This site on an HD-GYP domain-containing protein from Betaproteobacteria poses a problem of mixed chemistry. Its helices offer hydrophobic side chains among charged ones, while its loops crowd acids and bases beside a proline and a tyrosine. A binder must cover the nonpolar patches while accommodating both kinds of charge.

Target sequence: MDGKGYPRGLTREQMSVPARMMGIADIFEALTARDRPYKKAKTLSESLFILGKMKNDNHIDPDVFDLFIREKIYLDYAKQFLEPEQLDEVDESKIPGYAP

Starting antibody Fv: VH: QVQLQQSGAELMNPGASVKISCKSTGYNFILYDIEWVKQRPGHGLEWMGEIDTYLGEINHNEKFKGKAIFTADASSNTAYMELSSLTSEDSAVYYCARRRKKSPSPMDYWGQGTLVTVSA VL: DVLMTQTPLSLPVSLGDQASISCRSSQTSEYYSMSDYLEWYLQKPGQSPKLLIYKASNRYSGVPDRVSGSGSGTDFTLKISRVEAEDLGVYYCFQSLQLPLTFGGGTKLEIK

The predicted pose of the binder on its target:
């Protein structure tokens, strides 16, 4: 019952959401990472602004982008991995392409 | 199948300019920086600089600031390097390579190289 | 600039020999370890460089077990336990810790 069979088949949305979210998480991590010592890592608000521009430029999935912001997934990452000086104030209304 | 395909060899007059392209396929271009590396005949490898493929932010080897201009077009998955005021010192093979923006990451895929020859 | 000094410049070997190539950086960082930013590349005649080792000791996919990297601080070594014809070429170490990013001068592994 593989391929189109339902015990192993998932709906497109179920299978694609985790994979599409990994794409946006990879970009967000690249913007905020401090593991290239000669590059200035972006702050939280700067990274979200850039993600919004990328969404408007069709580089990331708009539904996944909306979910990443609406469900505060960026905040879970920020609390775990960003340095205190990167954790600036986020005004979601100023994120390009996001409508709460 | 990740590929970086560079434009073909160039034979140039002194004082001219040349623009080399590096077209990427098989991966998400905006997750990577593009590195540029010079190799003169009989010499080793020399890092020239890198460009952020979405933001256009550049880190130069200071030696090449003013000689090389880096650009990238995220919509076409293509990075470019323009060399100006060519002299015989610019005769070399030029490579592009990708480096993942996340984590300290190596140059895991390289273009095939573009030979630039500047006539004497 | 971080100077990456490779020795020897030329390493003639017989097939089956062990080969050892040294790379020394002129500096490191208080907060970052050079070993996390130390890479090895092989360039065969007429080809683009190919990644062998990253983070000083991690073999890239497809690189045979006979090729290994080690070292810490400012001193790094690439070893080939039994040289085969496909190992011949010029080996470069590379640091990505500090601008400008720099290659070592290269070590040519060749048949004597």
């Amino acid at each position: 019952m593989d391929g189109k069979g339902y015990p192993r088949g998932l709906t497109r949305e179920q299978m694609s959401v985790p994979a599409r979210m990994m794409g946006i998480a990879d970009i967000f991590e690249a913007l905020t990472a401090r593991d290239r010592p000669y590059k200035k890592a972006k702050t939280l608000s700067e990274s979200l602004f850039i993600l919004g521009k990328m969404k408007n430029d069709n580089h990331i999935d708009p539904d996944v982008f909306d979910l990443f912001i609406r469900e505060k997934i960026y905040l879970d990452y920020a609390k775990q991995f960003l340095e205190p000086e990167q954790l600036d104030e986020v005004d979601e209304s100023k994120i390009p392409g996001y409508a709460p | 199948q990740v590929q970086l395909q560079q434009s073909g060899a160039e034979l140039m007059n002194p004082g001219a300019s040349v623009k080399i392209s590096c077209k990427s396929t098989g991966y998400n271009f905006i997750l990577y920086d593009i590195e540029w590396v010079k190799q003169r005949p009989g010499h080793g490898l020399e890092w020239m600089g890198e460009i952020d493929t979405y933001l256009g932010e550049i880190n130069h080897n200071e030696k090449f600031k003013g000689k090389a201009i880096f650009t990238a077009d995220a919509s076409s998955n293509t990075a470019y390097m323009e060399l100006s005021s060519l002299t015989s010192e610019d005769s070399a093979v030029y490579y592009c390579a990708r480096r993942r923006k996340k984590s300290p990451s190596p140059m895991d895929y390289w273009g095939q190289g573009t030979l630039v020859t500047v006539s004497a | 600039d971080v100077l990456m000094t490779q020795t020897p410049l030329s390493l003639p070997v017989s097939l089956g020999d062990q080969a050892s190539i040294s790379c020394r950086s002129s500096q490191t960082s208080e907060y970052y370890s050079m070993s996390d930013y130390l890479e090895w590349y092989l360039q065969k005649p007429g080809q683009s460089p190919k990644l062998l080792i990253y983070k000083a000791s991690n073999r890239y996919s497809g690189v045979p077990d006979r090729v290994s990297g080690s070292g810490s601080g400012t001193d790094f070594t690439l070893k080939i336990s039994r040289v085969e014809a496909e190992d011949l070429g010029v080996y470069y170490c590379f640091q990505s810790l500090q601008l400008p990013l720099t290659f070592g001068g290269g070590t040519k592994l060749e048949i004597k």

Every structure and binding outcome here comes from computation, not measurement. HC and LC mark the binder's heavy and light chains, each numbered sequentially. Each trial is compared with the parent, the best design so far.

## Trial 1: HC 55

HC Leu55 to Phe ranks far lower, and the parent stays. In CDR-H2, the leucine rests against target Ile50. The variant cannot be placed reliably on the target, so its contacts offer no explanation, though a rigid ring may fit less readily.

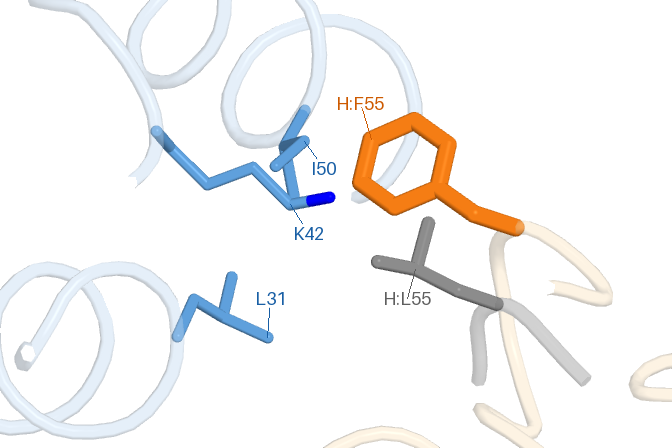
HC Leu55 to Phe near target Leu31, Lys42 and Ile50, with the old side chain gray, the new orange and the target's residues blue. Each close-up shows one of several predicted models, with close polar atoms joined by dashes; the text goes by what most predictions agree on, which may be fewer bonds.

## Trial 2: LC 97

With LC Leu97 to Val, computed binding is essentially unchanged, so leucine remains. This CDR-L3 leucine lies against target Pro37, whereas the shorter valine only grazes Pro37 and Tyr38. Close packing here seems dispensable.

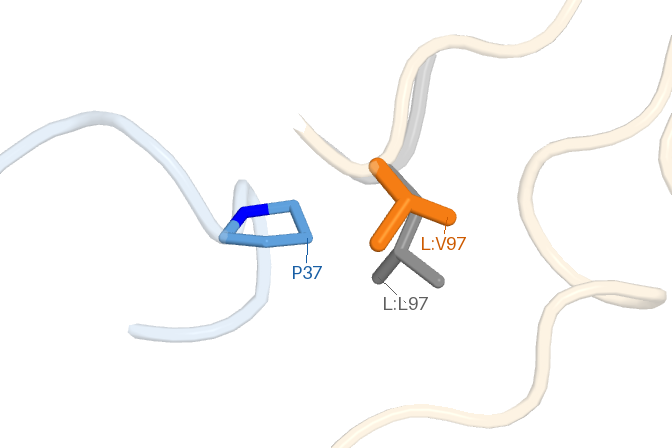
LC Leu97 to Val beside target Pro37.

## Trial 3: HC 54, 103 and 104

HC Tyr54 to Asp, Ser103 to Phe and Pro104 to Lys give a much poorer predicted binder, which is dropped. The CDR-H2 tyrosine covers target Ile50, Met54 and His59, and hydrogen-bonds to Asp57 and the helix backbone. Aspartate keeps only Ile50 and pairs with target Lys42 in a shifted pose. Both new CDR-H3 residues make backbone hydrogen bonds to target Asp35. Losing the ring is a plausible cause, but it is not isolated.

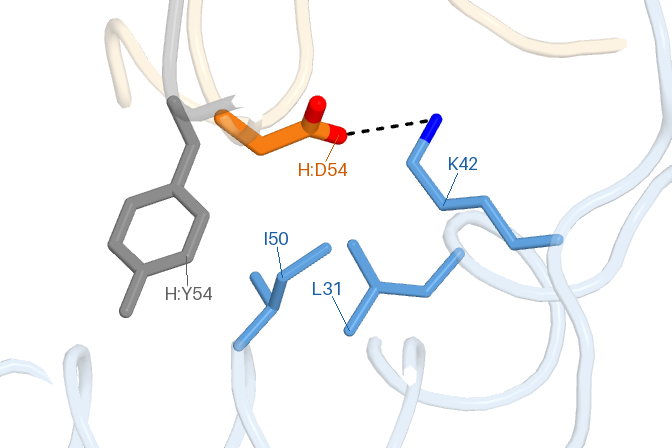
HC Tyr54 to Asp near target Leu31, Lys42 and Ile50, with the old binder laid onto the new pose.

## Trial 4: HC 54, LC 32 and LC 99

Combining HC Tyr54 to Asn, LC Tyr32 to Leu and LC Leu99 to Tyr sends computed binding sharply down, and none is kept. In the parent, LC Tyr32 in CDR-L1 meets target Pro37 and the Arg34 backbone, while LC Leu99 meets target Tyr38. Both helix and loop contacts are thus put at risk, but no dependable pose emerges to show which matters.

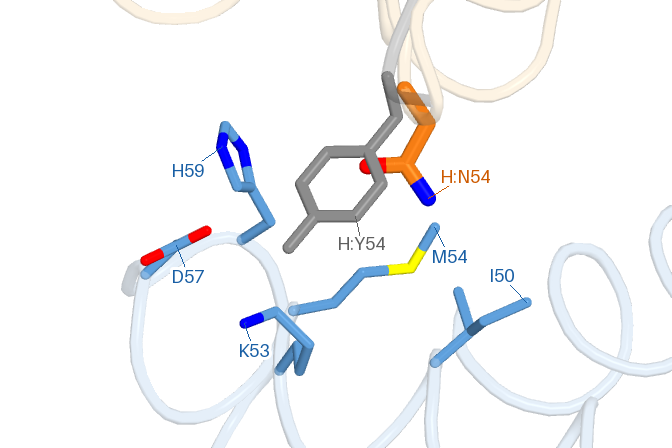
HC Tyr54 to Asn, laid onto the parent's pose near target Ile50, Met54, Asp57 and His59.

## Trial 5: HC 54, HC 103 and LC 32

HC Tyr54 to Gln, HC Ser103 to Arg and LC Tyr32 to Val rank far below the parent and are discarded. Glutamine touches target Leu31 instead of the tyrosine's partners, and valine loses target Pro37. Arginine gains a salt bridge to target Asp35, which evidently cannot offset the other changes.

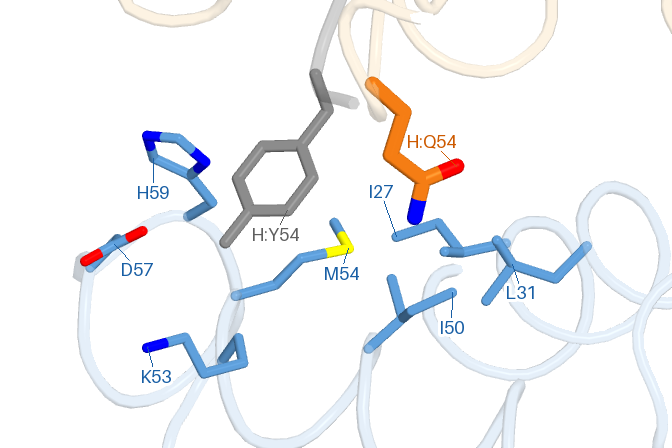
HC Tyr54 to Gln among target Leu31, Ile50, Met54, Asp57 and His59.

## Trial 6: HC 102, 103 and 105

HC Lys102 to Ala, Ser103 to Gly and Ser105 to Asp make a better predicted binder, which becomes the parent. Within CDR-H3, alanine still touches target Glu29, and the lysine's salt bridge to it passes to HC Arg100. Glycine preserves the backbone hydrogen bond to target Asp35, while position 105 has no stable contact before or after. Smaller side chains may help the loop settle, although the credit belongs to the group.

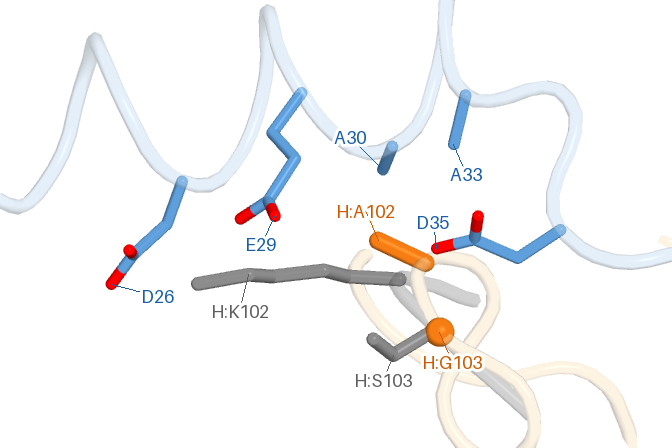
HC Lys102 to Ala and Ser103 to Gly near target Glu29, Ala30 and Asp35.

## Trial 7: HC 31

Computed binding goes down with HC Leu31 to Pro, so leucine stays. From CDR-H1, it reaches target Asp26 and Ile27; proline reaches only Asp26. HC Ile30 picks up Ile27, but proline's shorter reach or constrained backbone probably still carries a cost.

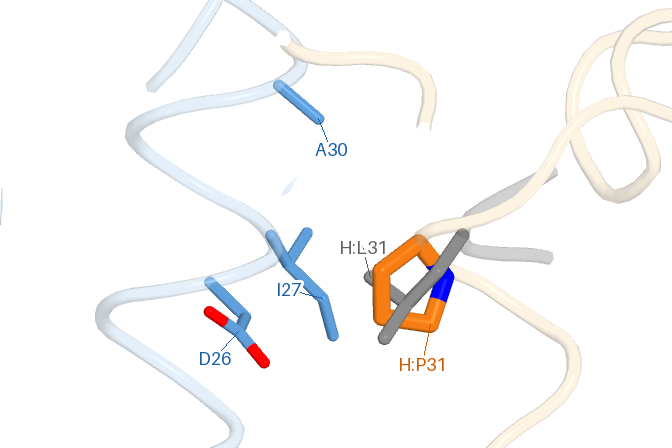
HC Leu31 to Pro beside target Asp26, Ile27 and Ala30.

## Trial 8: HC 55, HC 57 and LC 96

HC Leu55 to Phe, HC Glu57 to Arg and LC Ser96 to Thr rank much lower and are set aside. The glutamate's salt bridge to target Lys42 gives way to an arginine that pairs with target Glu46 but sits near that like-charged lysine. Phenylalanine spreads over target Lys42, Glu46 and Ile50, and HC Tyr54 loses its hydrogen bond to the target Met54 backbone. LC 96 stays peripheral. Given trial 1, phenylalanine alone could explain the drop, so the charge reversal's share is uncertain.

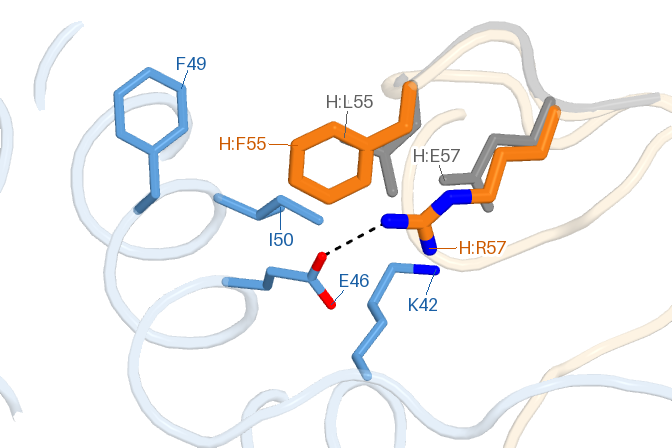
HC Leu55 to Phe and Glu57 to Arg near target Lys42, Glu46 and Ile50, with the old binder laid onto the new pose.

## Trial 9: LC 101

LC Leu101 to Met ranks about level with the parent and is not adopted. Both side chains lean on target Tyr38 from CDR-L3, suggesting that either flexible hydrophobic group will serve.

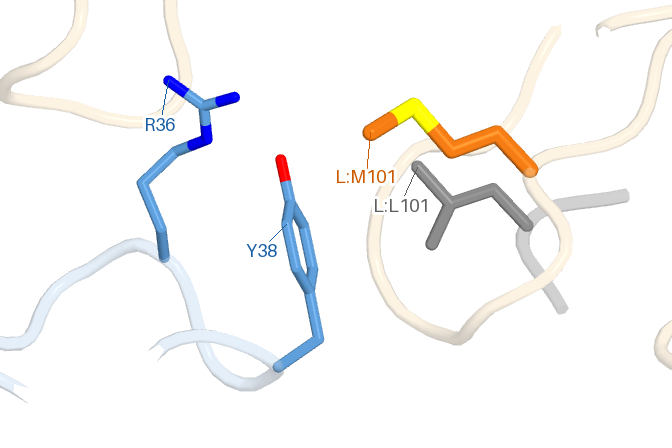
LC Leu101 to Met near target Arg36 and Tyr38.

## Trial 10: HC 99

With HC Arg99 to Leu, computed binding goes up, and this becomes the parent. The CDR-H3 arginine lies against target Arg36, bringing positive charges together. Leucine keeps the packing without the charge, so relief of repulsion is the likely benefit. Elsewhere, HC Ile30 gains target Ile27 and HC Asn59 loses target Tyr38.

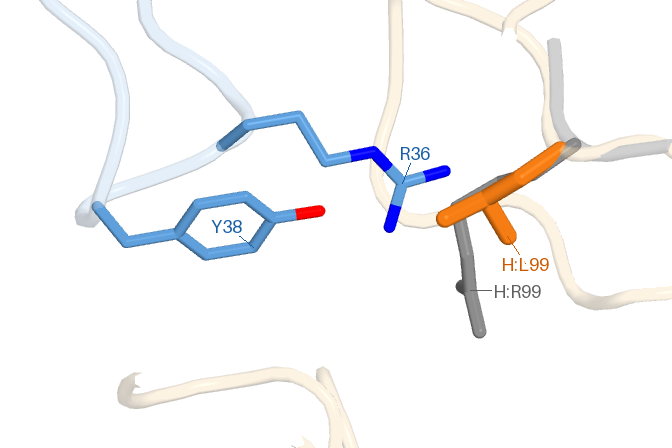
HC Arg99 to Leu beside target Arg36 and Tyr38.

## Trial 11: HC 50, HC 103 and LC 32

HC Glu50 to Trp, HC Gly103 to Asp and LC Tyr32 to Met yield a far poorer predicted binder, leaving the parent in place. Tryptophan gives up the glutamate's hydrogen bond to target Tyr38 and rests on target Lys39. Aspartate loses the glycine's backbone bonds to target Asp35 and Arg36, and brings negative charge near Glu29 and Asp35. Methionine retains target Pro37. The HC substitutions look more disruptive, though neither is tested alone.

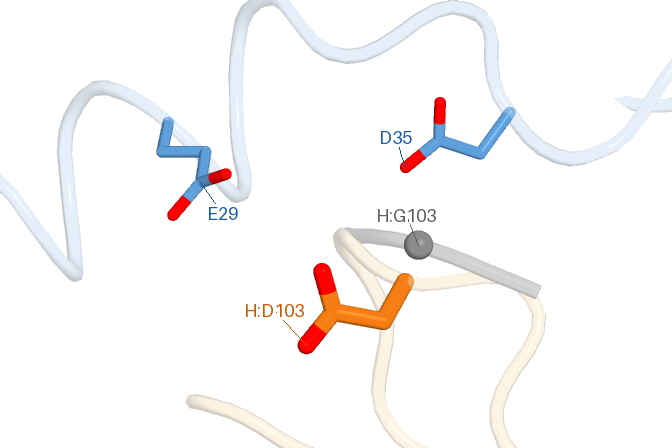
HC Gly103 to Asp near target Glu29 and Asp35.

## Trial 12: HC 30

HC Ile30 to Leu ranks higher and is carried forward. In CDR-H1, isoleucine touches target Ile27, Met54 and His59, while leucine keeps only His59. The contacts do not explain the improvement.

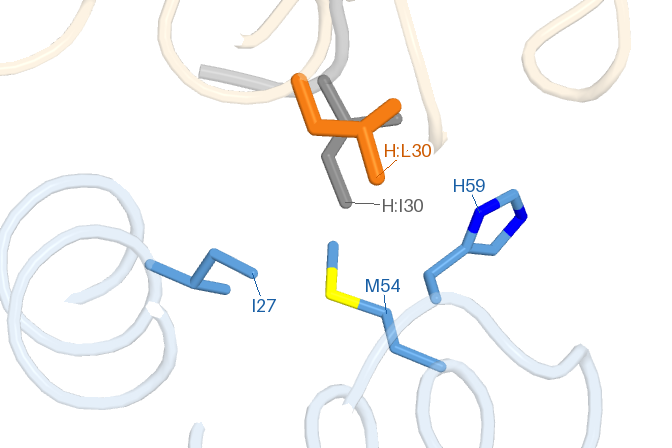
HC Ile30 to Leu near target Ile27, Met54 and His59.

## Trial 13: LC 96

LC Ser96 to Thr, now alone, leaves computed binding about the same, and serine is retained. Either CDR-L3 residue merely brushes target Arg36, Pro37 and Tyr38. This suggests that the drop in trial 8 arises from its HC substitutions.

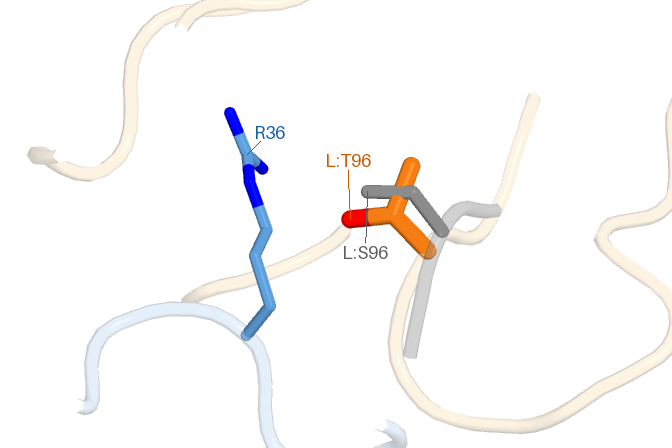
LC Ser96 to Thr near target Arg36.

## Trial 14: LC 99

By itself, LC Leu99 to Tyr is a poorer predicted binder and is not kept. The leucine sits against target Tyr38, but the new ring only skims target Lys39. HC Glu50 and LC Leu101 also lose Tyr38, although LC Gln98 gains it. The larger residue appears to upset the packing around this target tyrosine.

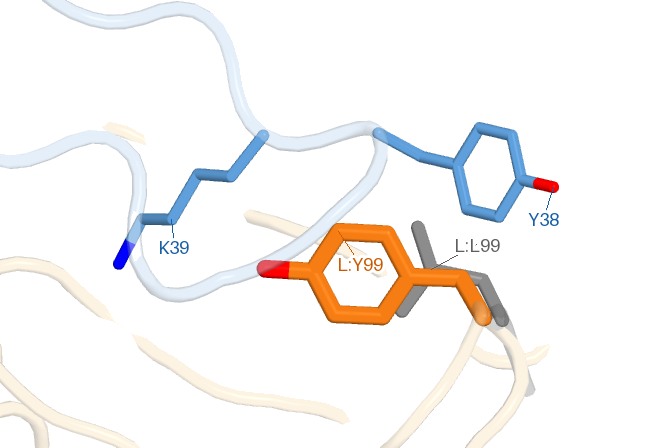
LC Leu99 to Tyr near target Tyr38 and Lys39.

## Trial 15: LC 97

The ranking holds steady with LC Leu97 to Ile, so the parent stands. Both isomers contact target Pro37. Together with the valine result, this points to a position tolerant of aliphatic shape.

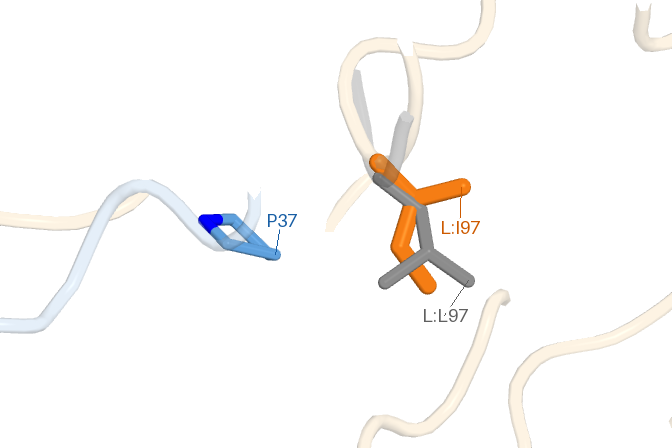
LC Leu97 to Ile beside target Pro37.

## The resulting design

The best design comes from trial 12 and ranks far above the start, with a confidently predicted interface. It carries HC Ile30 to Leu, Arg99 to Leu, Lys102 to Ala, Ser103 to Gly and Ser105 to Asp.

Final sequences: VH: QVQLQQSGAELMNPGASVKISCKSTGYNFLLYDIEWVKQRPGHGLEWMGEIDTYLGEINHNEKFKGKAIFTADASSNTAYMELSSLTSEDSAVYYCARLRKAGPDPMDYWGQGTLVTVSA VL: DVLMTQTPLSLPVSLGDQASISCRSSQTSEYYSMSDYLEWYLQKPGQSPKLLIYKASNRYSGVPDRVSGSGSGTDFTLKISRVEAEDLGVYYCFQSLQLPLTFGGGTKLEIK

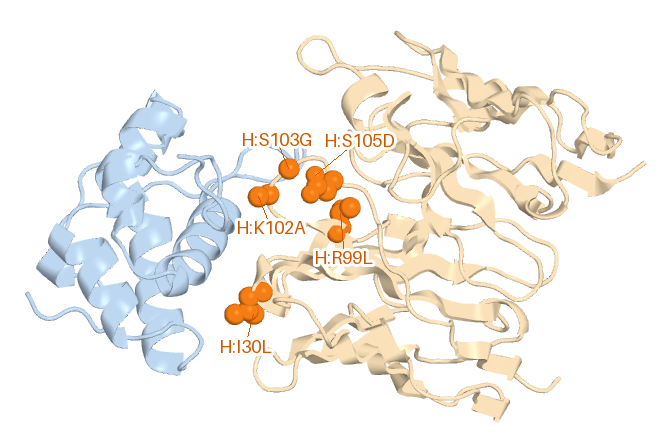
The whole final complex, with the target pale blue, the binder pale orange and the side chains that differ from the start as orange spheres.

## What the predictions favor

On the target's helices, the predictions favor leucines at HC 30, 31 and 55, facing His59, Ile27 and Ile50 respectively. HC Tyr54 supplies both broad packing and hydrogen bonds; every variant replacing it ranks far lower, though always with other substitutions present.

Along the target's loop, they favor uncharged leucine at HC 99 against Arg36 and, as a group, HC Ala102, Gly103 and Asp105, with backbone hydrogen bonds to Asp35 and Arg36. Target Pro37 is covered by LC Tyr32, Tyr37 and a tolerant aliphatic position at LC 97. Target Tyr38 is held by HC Glu50, LC Leu99 and leucine or methionine at LC 101. The retained salt bridges join HC Asp33, Glu57 and Arg100 to target Lys39, Lys42 and Glu29 respectively.

The predictions argue against aromatic rings at HC 55 and LC 99, proline at HC 31, and positive charge at HC 99. Less certainly, they disfavor like charges beside target Lys42 or the Glu29 and Asp35 pair.